Engineer: The target is the sigma subunit of an AP complex, from Bilateria, with this sequence: MIKAILIFNNHGKPRLSKFYEHYSEDTEQQIIRETFHLVSKRDENVCNFLEGGMLIGGSDNKLIYRHYATLYFVFCVDSSESELGILDLIQVFVETLDKCFENVCELDLIFHVDKVHNILAEMVMGGMVLETNMNEIITQVDAQNKMEKSEVRIFDHENSQSPSYI

The starting minibinder has 67 residues: NFMRRLERFFRKFEAYLRRIEAMAASAGGSEEDLEEVEEALEILEQELIVFLERFIRDYRAYLARHQ

Folding the sequences together gives this model.
Amino acid sequence: MIKAILIFNNHGKPRLSKFYEHYSEDTEQQIIRETFHLVSKRDENVCNFLEGGMLIGGSDNKLIYRHYATLYFVFCVDSSESELGILDLIQVFVETLDKCFENVCELDLIFHVDKVHNILAEMVMGGMVLETNMNEIITQVDAQNKMEKSEVRIFDHENSQSPSYI
Amino acid sequence: NFMRRLERFFRKFEAYLRRIEAMAASAGGSEEDLEEVEEALEILEQELIVFLERFIRDYRAYLARHQ
């Protein structure tokens, strides 16, 4: 089960937080702070996952993460999840964001966090992985966006670009 | 294809700069609103620096291969 998904910038400011278990707001903030502290101390040449007594719900939880230039993508999971499977899921998530935002950047997360949550919702529901195929995720997100835009039609050439990773 | 990379980047850069200008114009003098504008501008500046450094590095490497 995925317990939480967190995105930080290099200064530790959260750009997205999604919890799949119920915590008080004070506990959520404590988890956010401690998670960044743990992942930011690691050398980038070291393993992309951590084990041990985690802040979230017990000793069997893991932090699995990838660092992409200015952003940390962190998945907090229990022992039922494959570590390599979650690393691949993070990669799919970032590639999906990159395609949807045409060279995703931190400002996309600041100004369009609702779209990021919509993309995530097509991949993960209730802490369970729904979809790992990027093309299917994009298809579902585009179908959602078309339904939402049926009231107002807006063309923006910025969304027509297909840039590479940051 | 260096020109297409440049055009795509500056199209997106210009769009976000306009959005930040709109945020600044609608700021009611609240410290929170002004901090958001300043943060967004700093991020945009950093994106520009990173892009230009990578772009120039890649272009120099291209020229070195195609003397």
């Amino acid at each position: 089960m995925i317990k939480a998904i967190l995105i930080f910038n290099n200064h530790g400011k959260p750009r997205l937080s999604k919890f799949y278990e119920h915590y008080s707001e004070d506990t959520e903030q404590q988890i956010i702070r401690e998670t960044f502290h743990l992942v930011s101390k690691r050398d980038e040449n070291v393993c992309n996952f951590l084990e041990g007594g985690m802040l979230i719900g017990g000793s069997d939880n893991k932090l699995i993460y990838r660092h992409y230039a200015t952003l940390y993508f962190v998945f907090c999971v229990d022992s039922s999840e494959s570590e390599l499977g979650i690393l691949d899921l993070i990669q799919v998530f970032v590639e999906t964001l990159d395609k949807c935002f045409e060279n995703v950047c931190e400002l996309d997360l600041i100004f369009h966090v609702d779209k990021v949550h919509n993309i995530l919702a097509e991949m993960v529901m209730g802490g369970m992985v729904l979809e790992t195929n990027m093309n299917e995720i994009i298809t579902q997100v585009d179908a959602q966006n078309k339904m939402e835009k049926s009231e107002v039609r807006i063309f923006d050439h910025e969304n027509s670009q297909s840039p590479s990773y940051i | 294809n260096f020109m297409r990379r440049l055009e795509r980047f500056f199209r997106k850069f210009e769009a976000y700069l306009r959005r930040i200008e709109a945020m600044a114009a609608s700021a009611g003098g609240s410290e929170e609103d002004l901090e958001e504008v300043e943060e967004a501008l700093e991020i945009l500046e950093q994106e520009l620096i990173v892009f230009l450094e990578r772009f120039i590095r890649d272009y120099r490497a291209y020229l070195a291969r195609h003397q």

Where does it sit?

Analyst: Two binder helices lie against a site made mostly of helices and loops. There the target's hydrophobic Leu107, Ile110 and Phe111 are bordered by charged residues, including Lys13, Arg15, Glu106 and Asp108. All structures and outcomes here are computed, not measured.

Engineer: Call the best design so far the parent. Does swapping the binder's methionine 23 to valine enhance affinity over it?

Analyst: No, predicted affinity is diminished. Met23, on the first helix, rests against the target's Phe111, while the valine candidate has no reliable placement. Valine branches next to the backbone, which may suit this helix poorly.

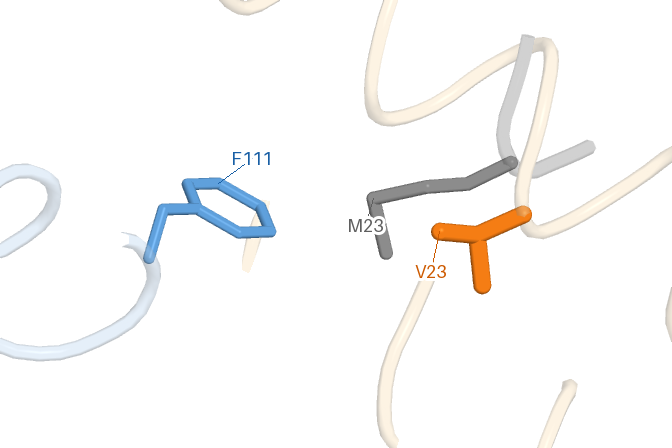
Methionine 23 to valine beside target Phe111, with the old side chain gray, the new one orange and the target blue. The close-ups each come from a single predicted structure, whose polar contacts are dashed; the description keeps to bonds found in a majority of the models.

Engineer: Does glutamate 39 to leucine make the association less stable?

Analyst: Yes, it is predicted to be less stable. Glu39, on the second helix, forms salt bridges with the target's Lys13 and Arg15. The new arrangement is uncertain, but losing that charge pairing is a plausible cause.

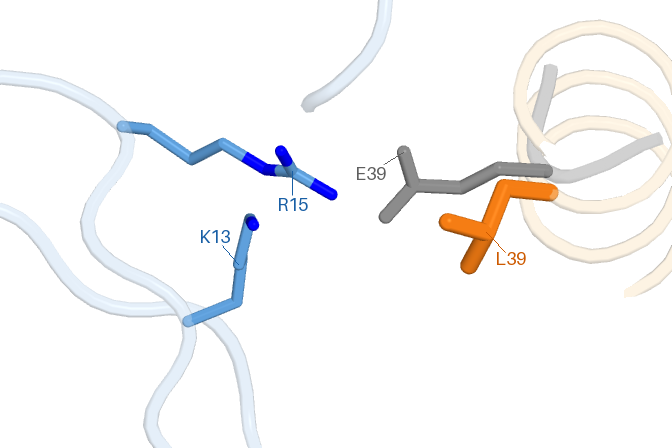
Glutamate 39 to leucine, with target Lys13 and Arg15.

Engineer: How would the binder fare with isoleucine 43 to histidine?

Analyst: Likely far worse than the parent. Ile43, on the second helix, nestles against the target's Glu106 and Leu107. Histidine yields no dependable model, and its polar ring may fit badly there.

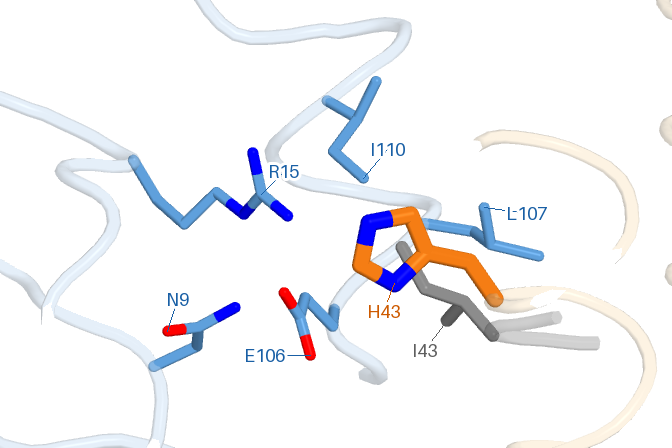
Isoleucine 43 to histidine, with target Glu106, Leu107 and Ile110.

Engineer: Consider arginine 11 to glutamate. Does it raise, lower or preserve binding?

Analyst: It preserves predicted binding. Neither residue keeps a contact with the target from this first-helix position, which probably explains why reversing the charge matters little.

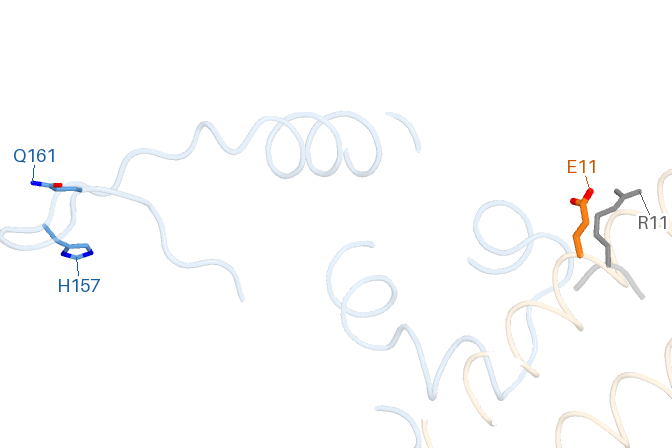
Arginine 11 to glutamate, with target His157 and Gln161.

Engineer: Does arginine 8 to asparagine enhance affinity?

Analyst: No, computed affinity is comparable. A turn earlier on that helix, neither side chain steadily engages the target.

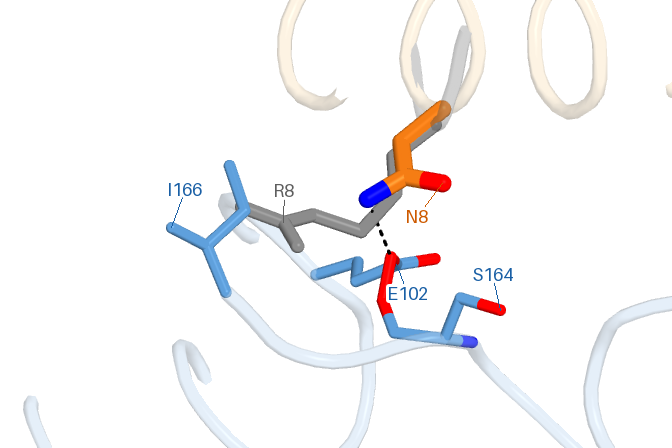
Arginine 8 to asparagine near target Glu102, with the old binder overlaid on the new pose.

Engineer: Does arginine 19 to glutamate destabilize the complex?

Analyst: No, modelled stability is about the same. Both residues lean on the target's Phe111 from the first helix, suggesting that their hydrocarbon stems matter more than their charges.

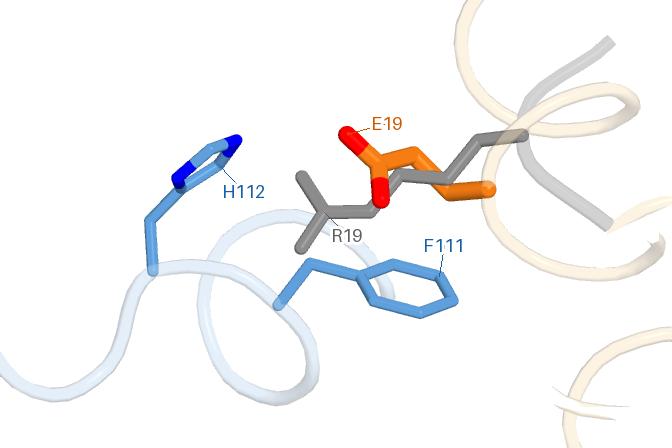
Arginine 19 to glutamate, with target Phe111 and His112.

Engineer: How would a candidate carrying leucine 44 to alanine compare?

Analyst: Likely worse. Leu44 reaches from the second helix to the target's Leu107. Alanine is probably too short to cover that hydrophobic side chain, though its placement is unresolved.

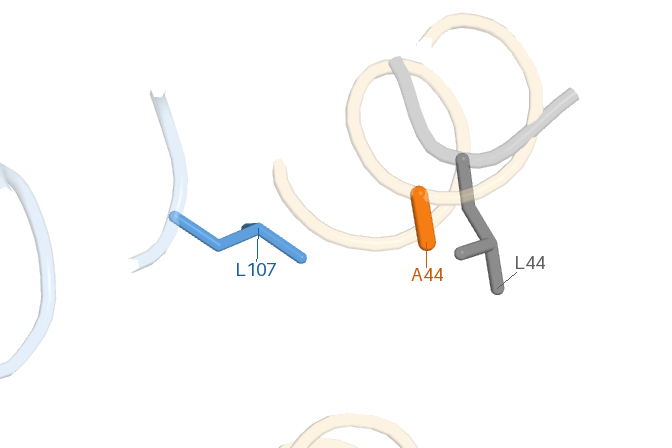
Leucine 44 to alanine, with target Leu107.

Engineer: Take isoleucine 43 to asparagine. What happens to binding?

Analyst: Predicted binding falls, and no clear bound arrangement emerges. Where isoleucine meets the target's Glu106 and Leu107, an amide may give up water without finding hydrogen-bond partners.

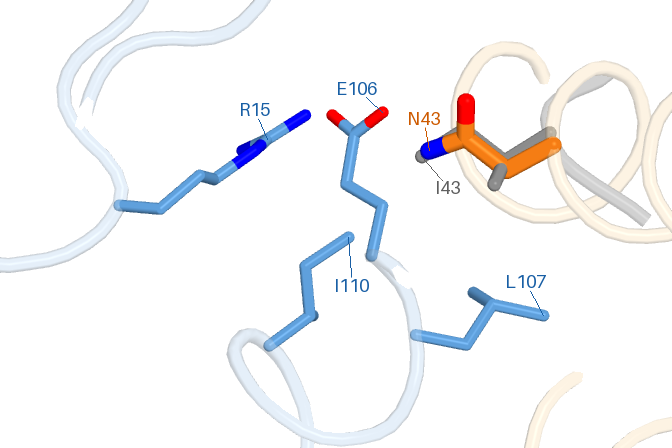
Isoleucine 43 to asparagine, with target Glu106, Leu107 and Ile110.

Engineer: Does arginine 19 to glutamine improve affinity?

Analyst: No, it is expected to be comparable. Glutamine also lies against the target's Phe111, so positive, negative and neutral side chains all serve here.

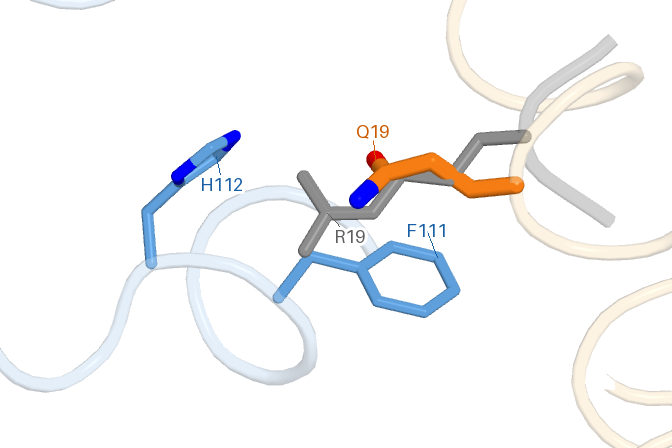
Arginine 19 to glutamine, with target Phe111 and His112.

Engineer: Does methionine 23 to leucine weaken the association?

Analyst: No, predicted stability is about the same, although leucine has no lasting hold on the target's Phe111. That contact seems dispensable, so valine's trouble may lie in its shape or lower helix propensity.

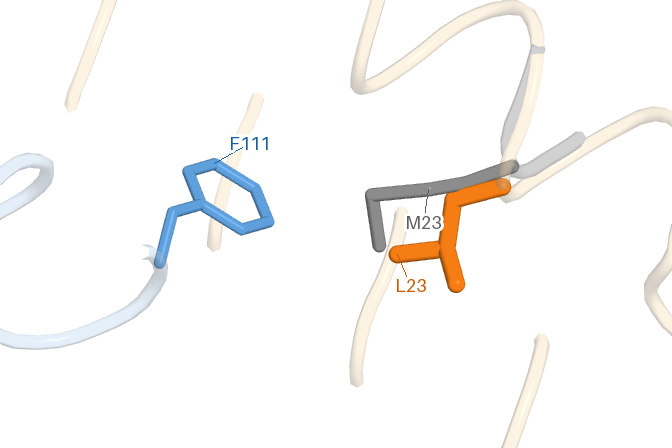
Methionine 23 to leucine, with target Phe111.

Engineer: Were the binder to carry arginine 11 to glutamine, how would it fare?

Analyst: Likely on par with the parent, which is still the starting design. Glutamine, like arginine, finds no regular partner on the target.

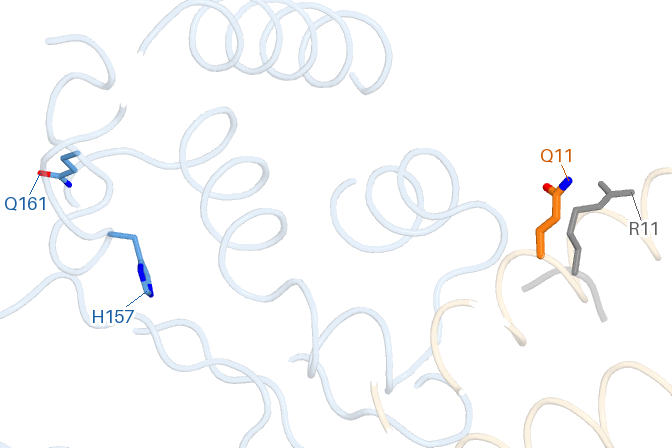
Arginine 11 to glutamine, with target His157 and Gln161.

Engineer: Consider alanine 40 to leucine. What does it do to binding?

Analyst: It raises predicted binding greatly, and this candidate becomes the parent. Ala40, on the second helix, only grazes the target's Leu107 and Phe111. Leucine settles against Ile110 and Phe111, apparently filling vacant space over the hydrophobic patch. The binder's Glu47 also gains contact with target Leu107 and hydrogen bonds to the backbone of Glu106 and Leu107.

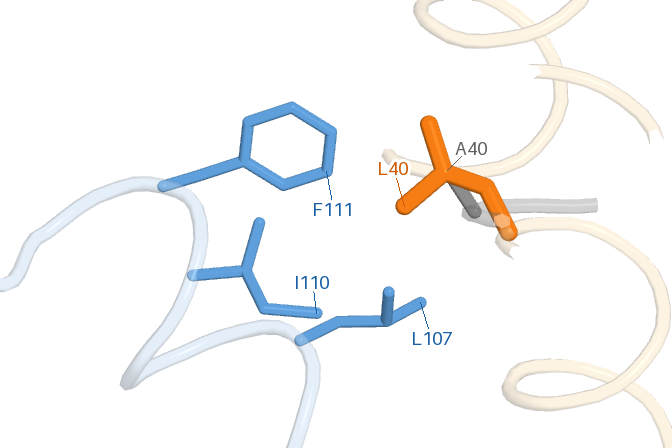
Alanine 40 to leucine, with target Leu107, Ile110 and Phe111.

Engineer: Does phenylalanine 13 to methionine enhance affinity over this parent?

Analyst: Yes, predicted affinity is enhanced, and the swap is kept. Phe13, on the first helix, makes no consistent contact, whereas methionine reaches the target's Leu107, perhaps because it is more flexible. The binder's Arg5 gains a hydrogen bond to target Asn103, and its Lys12 and Tyr16 close against target Asp108 and His112, respectively. Its Glu47, however, loses both interactions with Leu107.

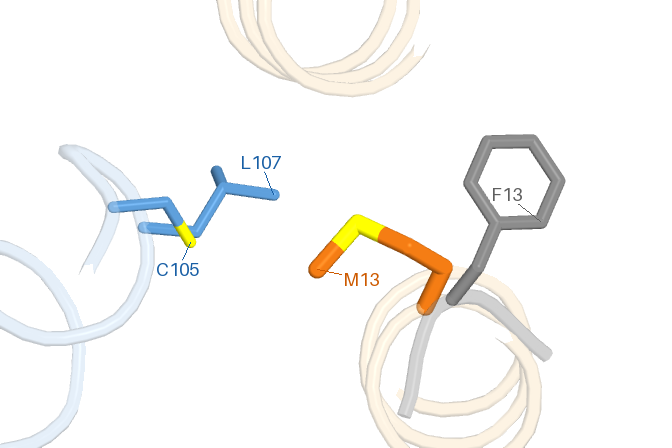
Phenylalanine 13 to methionine, with target Cys105 and Leu107.

Engineer: Does isoleucine 43 to tyrosine make the association less stable?

Analyst: Yes, far less stable in the prediction. Isoleucine's fit against the target's Glu106 and Leu107 gives way to an uncertain arrangement. The large ring probably lacks room.

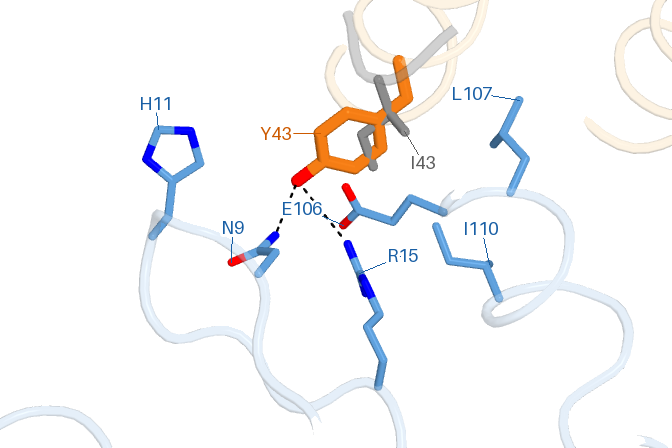
Isoleucine 43 to tyrosine, with target Arg15, Glu106, Leu107 and Ile110.

Engineer: And how would isoleucine 43 to phenylalanine fare?

Analyst: Likely far worse too, again without a trustworthy placement. Phenylalanine lacks tyrosine's hydroxyl, so polarity alone seems an insufficient explanation. Bulk and shape appear to matter beside the target's Leu107.

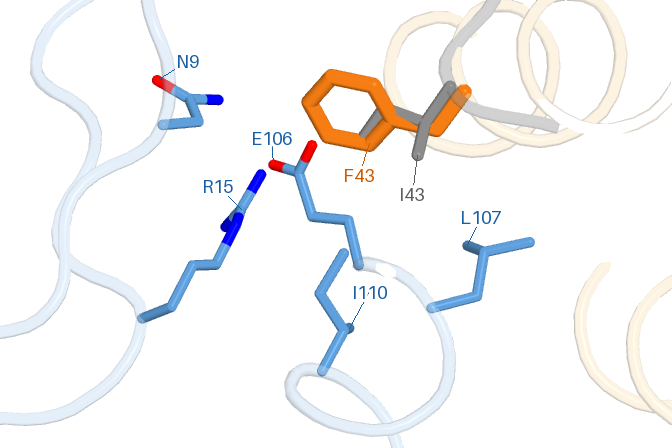
Isoleucine 43 to phenylalanine, with target Arg15, Glu106, Leu107 and Ile110.

Engineer: Take glutamate 47 to aspartate. Does binding rise, fall or hold?

Analyst: Computed binding rises, making this the new parent. Both residues touch the target's Cys105 and Glu106 from the second helix and hydrogen-bond to Glu106's backbone, despite its nearby negative charge. Aspartate trades a hydrogen bond to target Thr70 for one to Leu107's backbone, so the shorter chain may position its carboxylate better.

Elsewhere, the binder's Phe9, Ile43 and Val50 gain contacts with target Cys105, Ile110 and Ala69, respectively. Its Lys12 loses a hydrogen bond to the backbone of target Glu102, and its Met23 leaves Phe111.

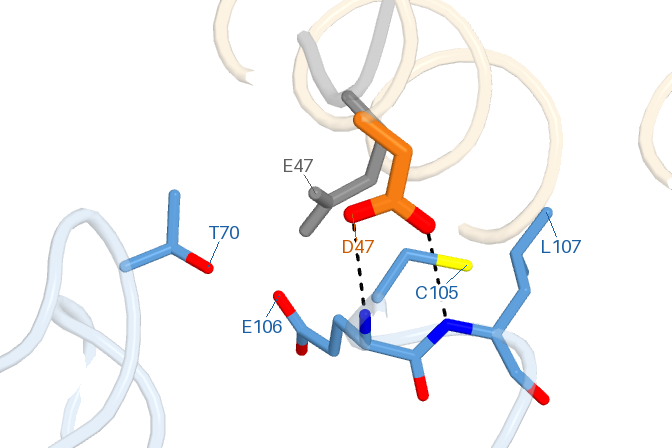
Glutamate 47 to aspartate, with target Thr70, Cys105, Glu106 and Leu107.

Engineer: Does isoleucine 43 to valine enhance affinity?

Analyst: No, modelled affinity is comparable, so isoleucine stays. Valine keeps the contacts with the target's Glu106, Leu107 and Ile110, and the binder's Met13 regains a steady contact with Leu107. A compact, branched hydrocarbon seems to be what position 43 needs.

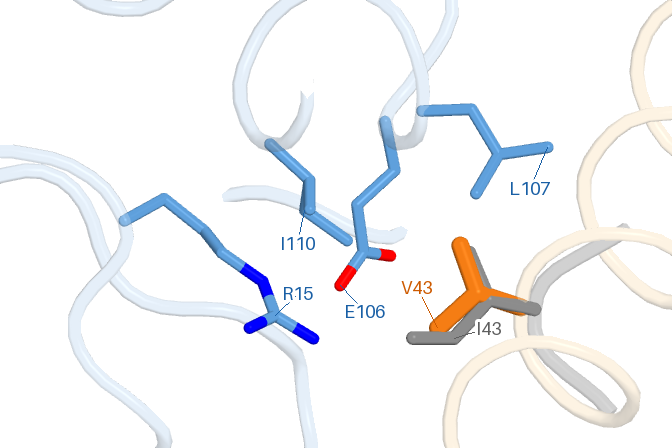
Isoleucine 43 to valine, with target Glu106, Leu107 and Ile110.

Engineer: Does arginine 5 to methionine destabilize the association?

Analyst: No, expected stability is about the same. At this early position on the first helix, methionine still touches the target's Asn103 but lacks arginine's hydrogen bond to it, suggesting that the bond adds little.

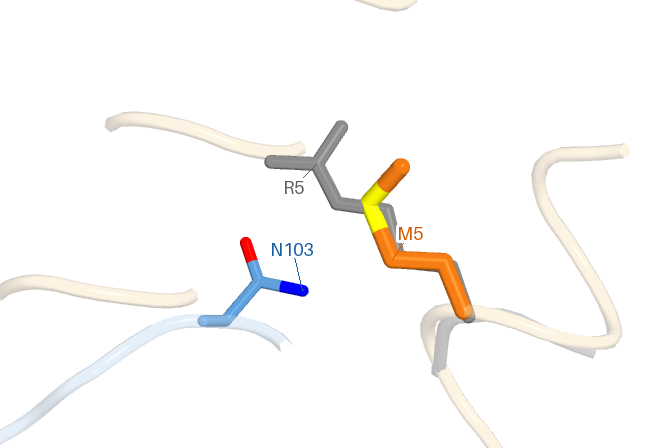
Arginine 5 to methionine, with target Asn103.

Engineer: How would arginine 54 to asparagine compare?

Analyst: Likely on par with the parent. Arg54, on the second helix, forms a salt bridge with the target's Asp98, while asparagine makes no persistent contact. The contacts don't explain why that loss is tolerated.

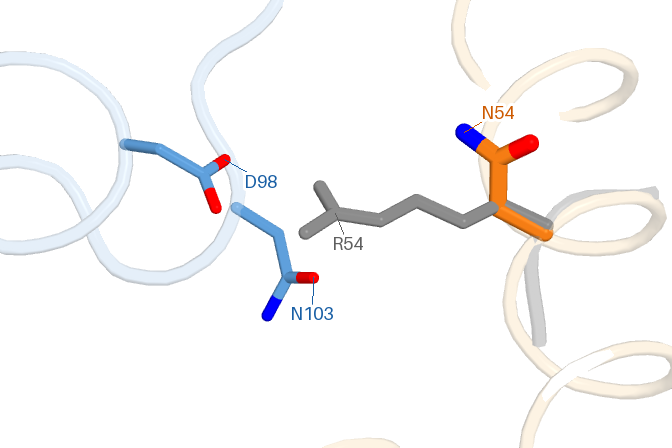
Arginine 54 to asparagine, with target Asp98 and Asn103.

Engineer: Which design is best overall?

Analyst: The one combining alanine 40 to leucine, phenylalanine 13 to methionine and glutamate 47 to aspartate. It is predicted to bind far better than the start, with a confidently modelled interface. Its sequence is: NFMRRLERFFRKMEAYLRRIEAMAASAGGSEEDLEEVEELLEILEQDLIVFLERFIRDYRAYLARHQ

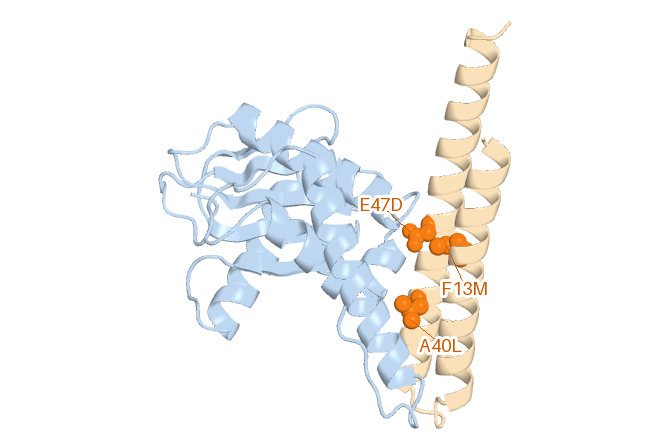
The final complex, with the target pale blue, the binder pale orange and side chains that differ from the start as orange spheres.

Engineer: What does this target want from a binder?

Analyst: The predictions favor hydrophobic cover for the target's Leu107, Ile110 and Phe111. On the binder, that means leucine over alanine at 40 and 44, and isoleucine or valine at 43. Methionine is favored over phenylalanine at 13, though its own contact is not steady in the final model.

Around that core, they favor the binder's Glu39 facing target Lys13, and its short Asp47 meeting the backbone of target Glu106 and Leu107. The binder's Lys12 and Tyr16 both engage target Asp108, although no swap tests their importance. Binder positions 5, 8, 11, 19 and 54 tolerate the replacements tried.

The predictions argue against rings or asparagine at binder position 43, trading the charge at 39 for leucine, trimming 44 to alanine, and placing valine at 23.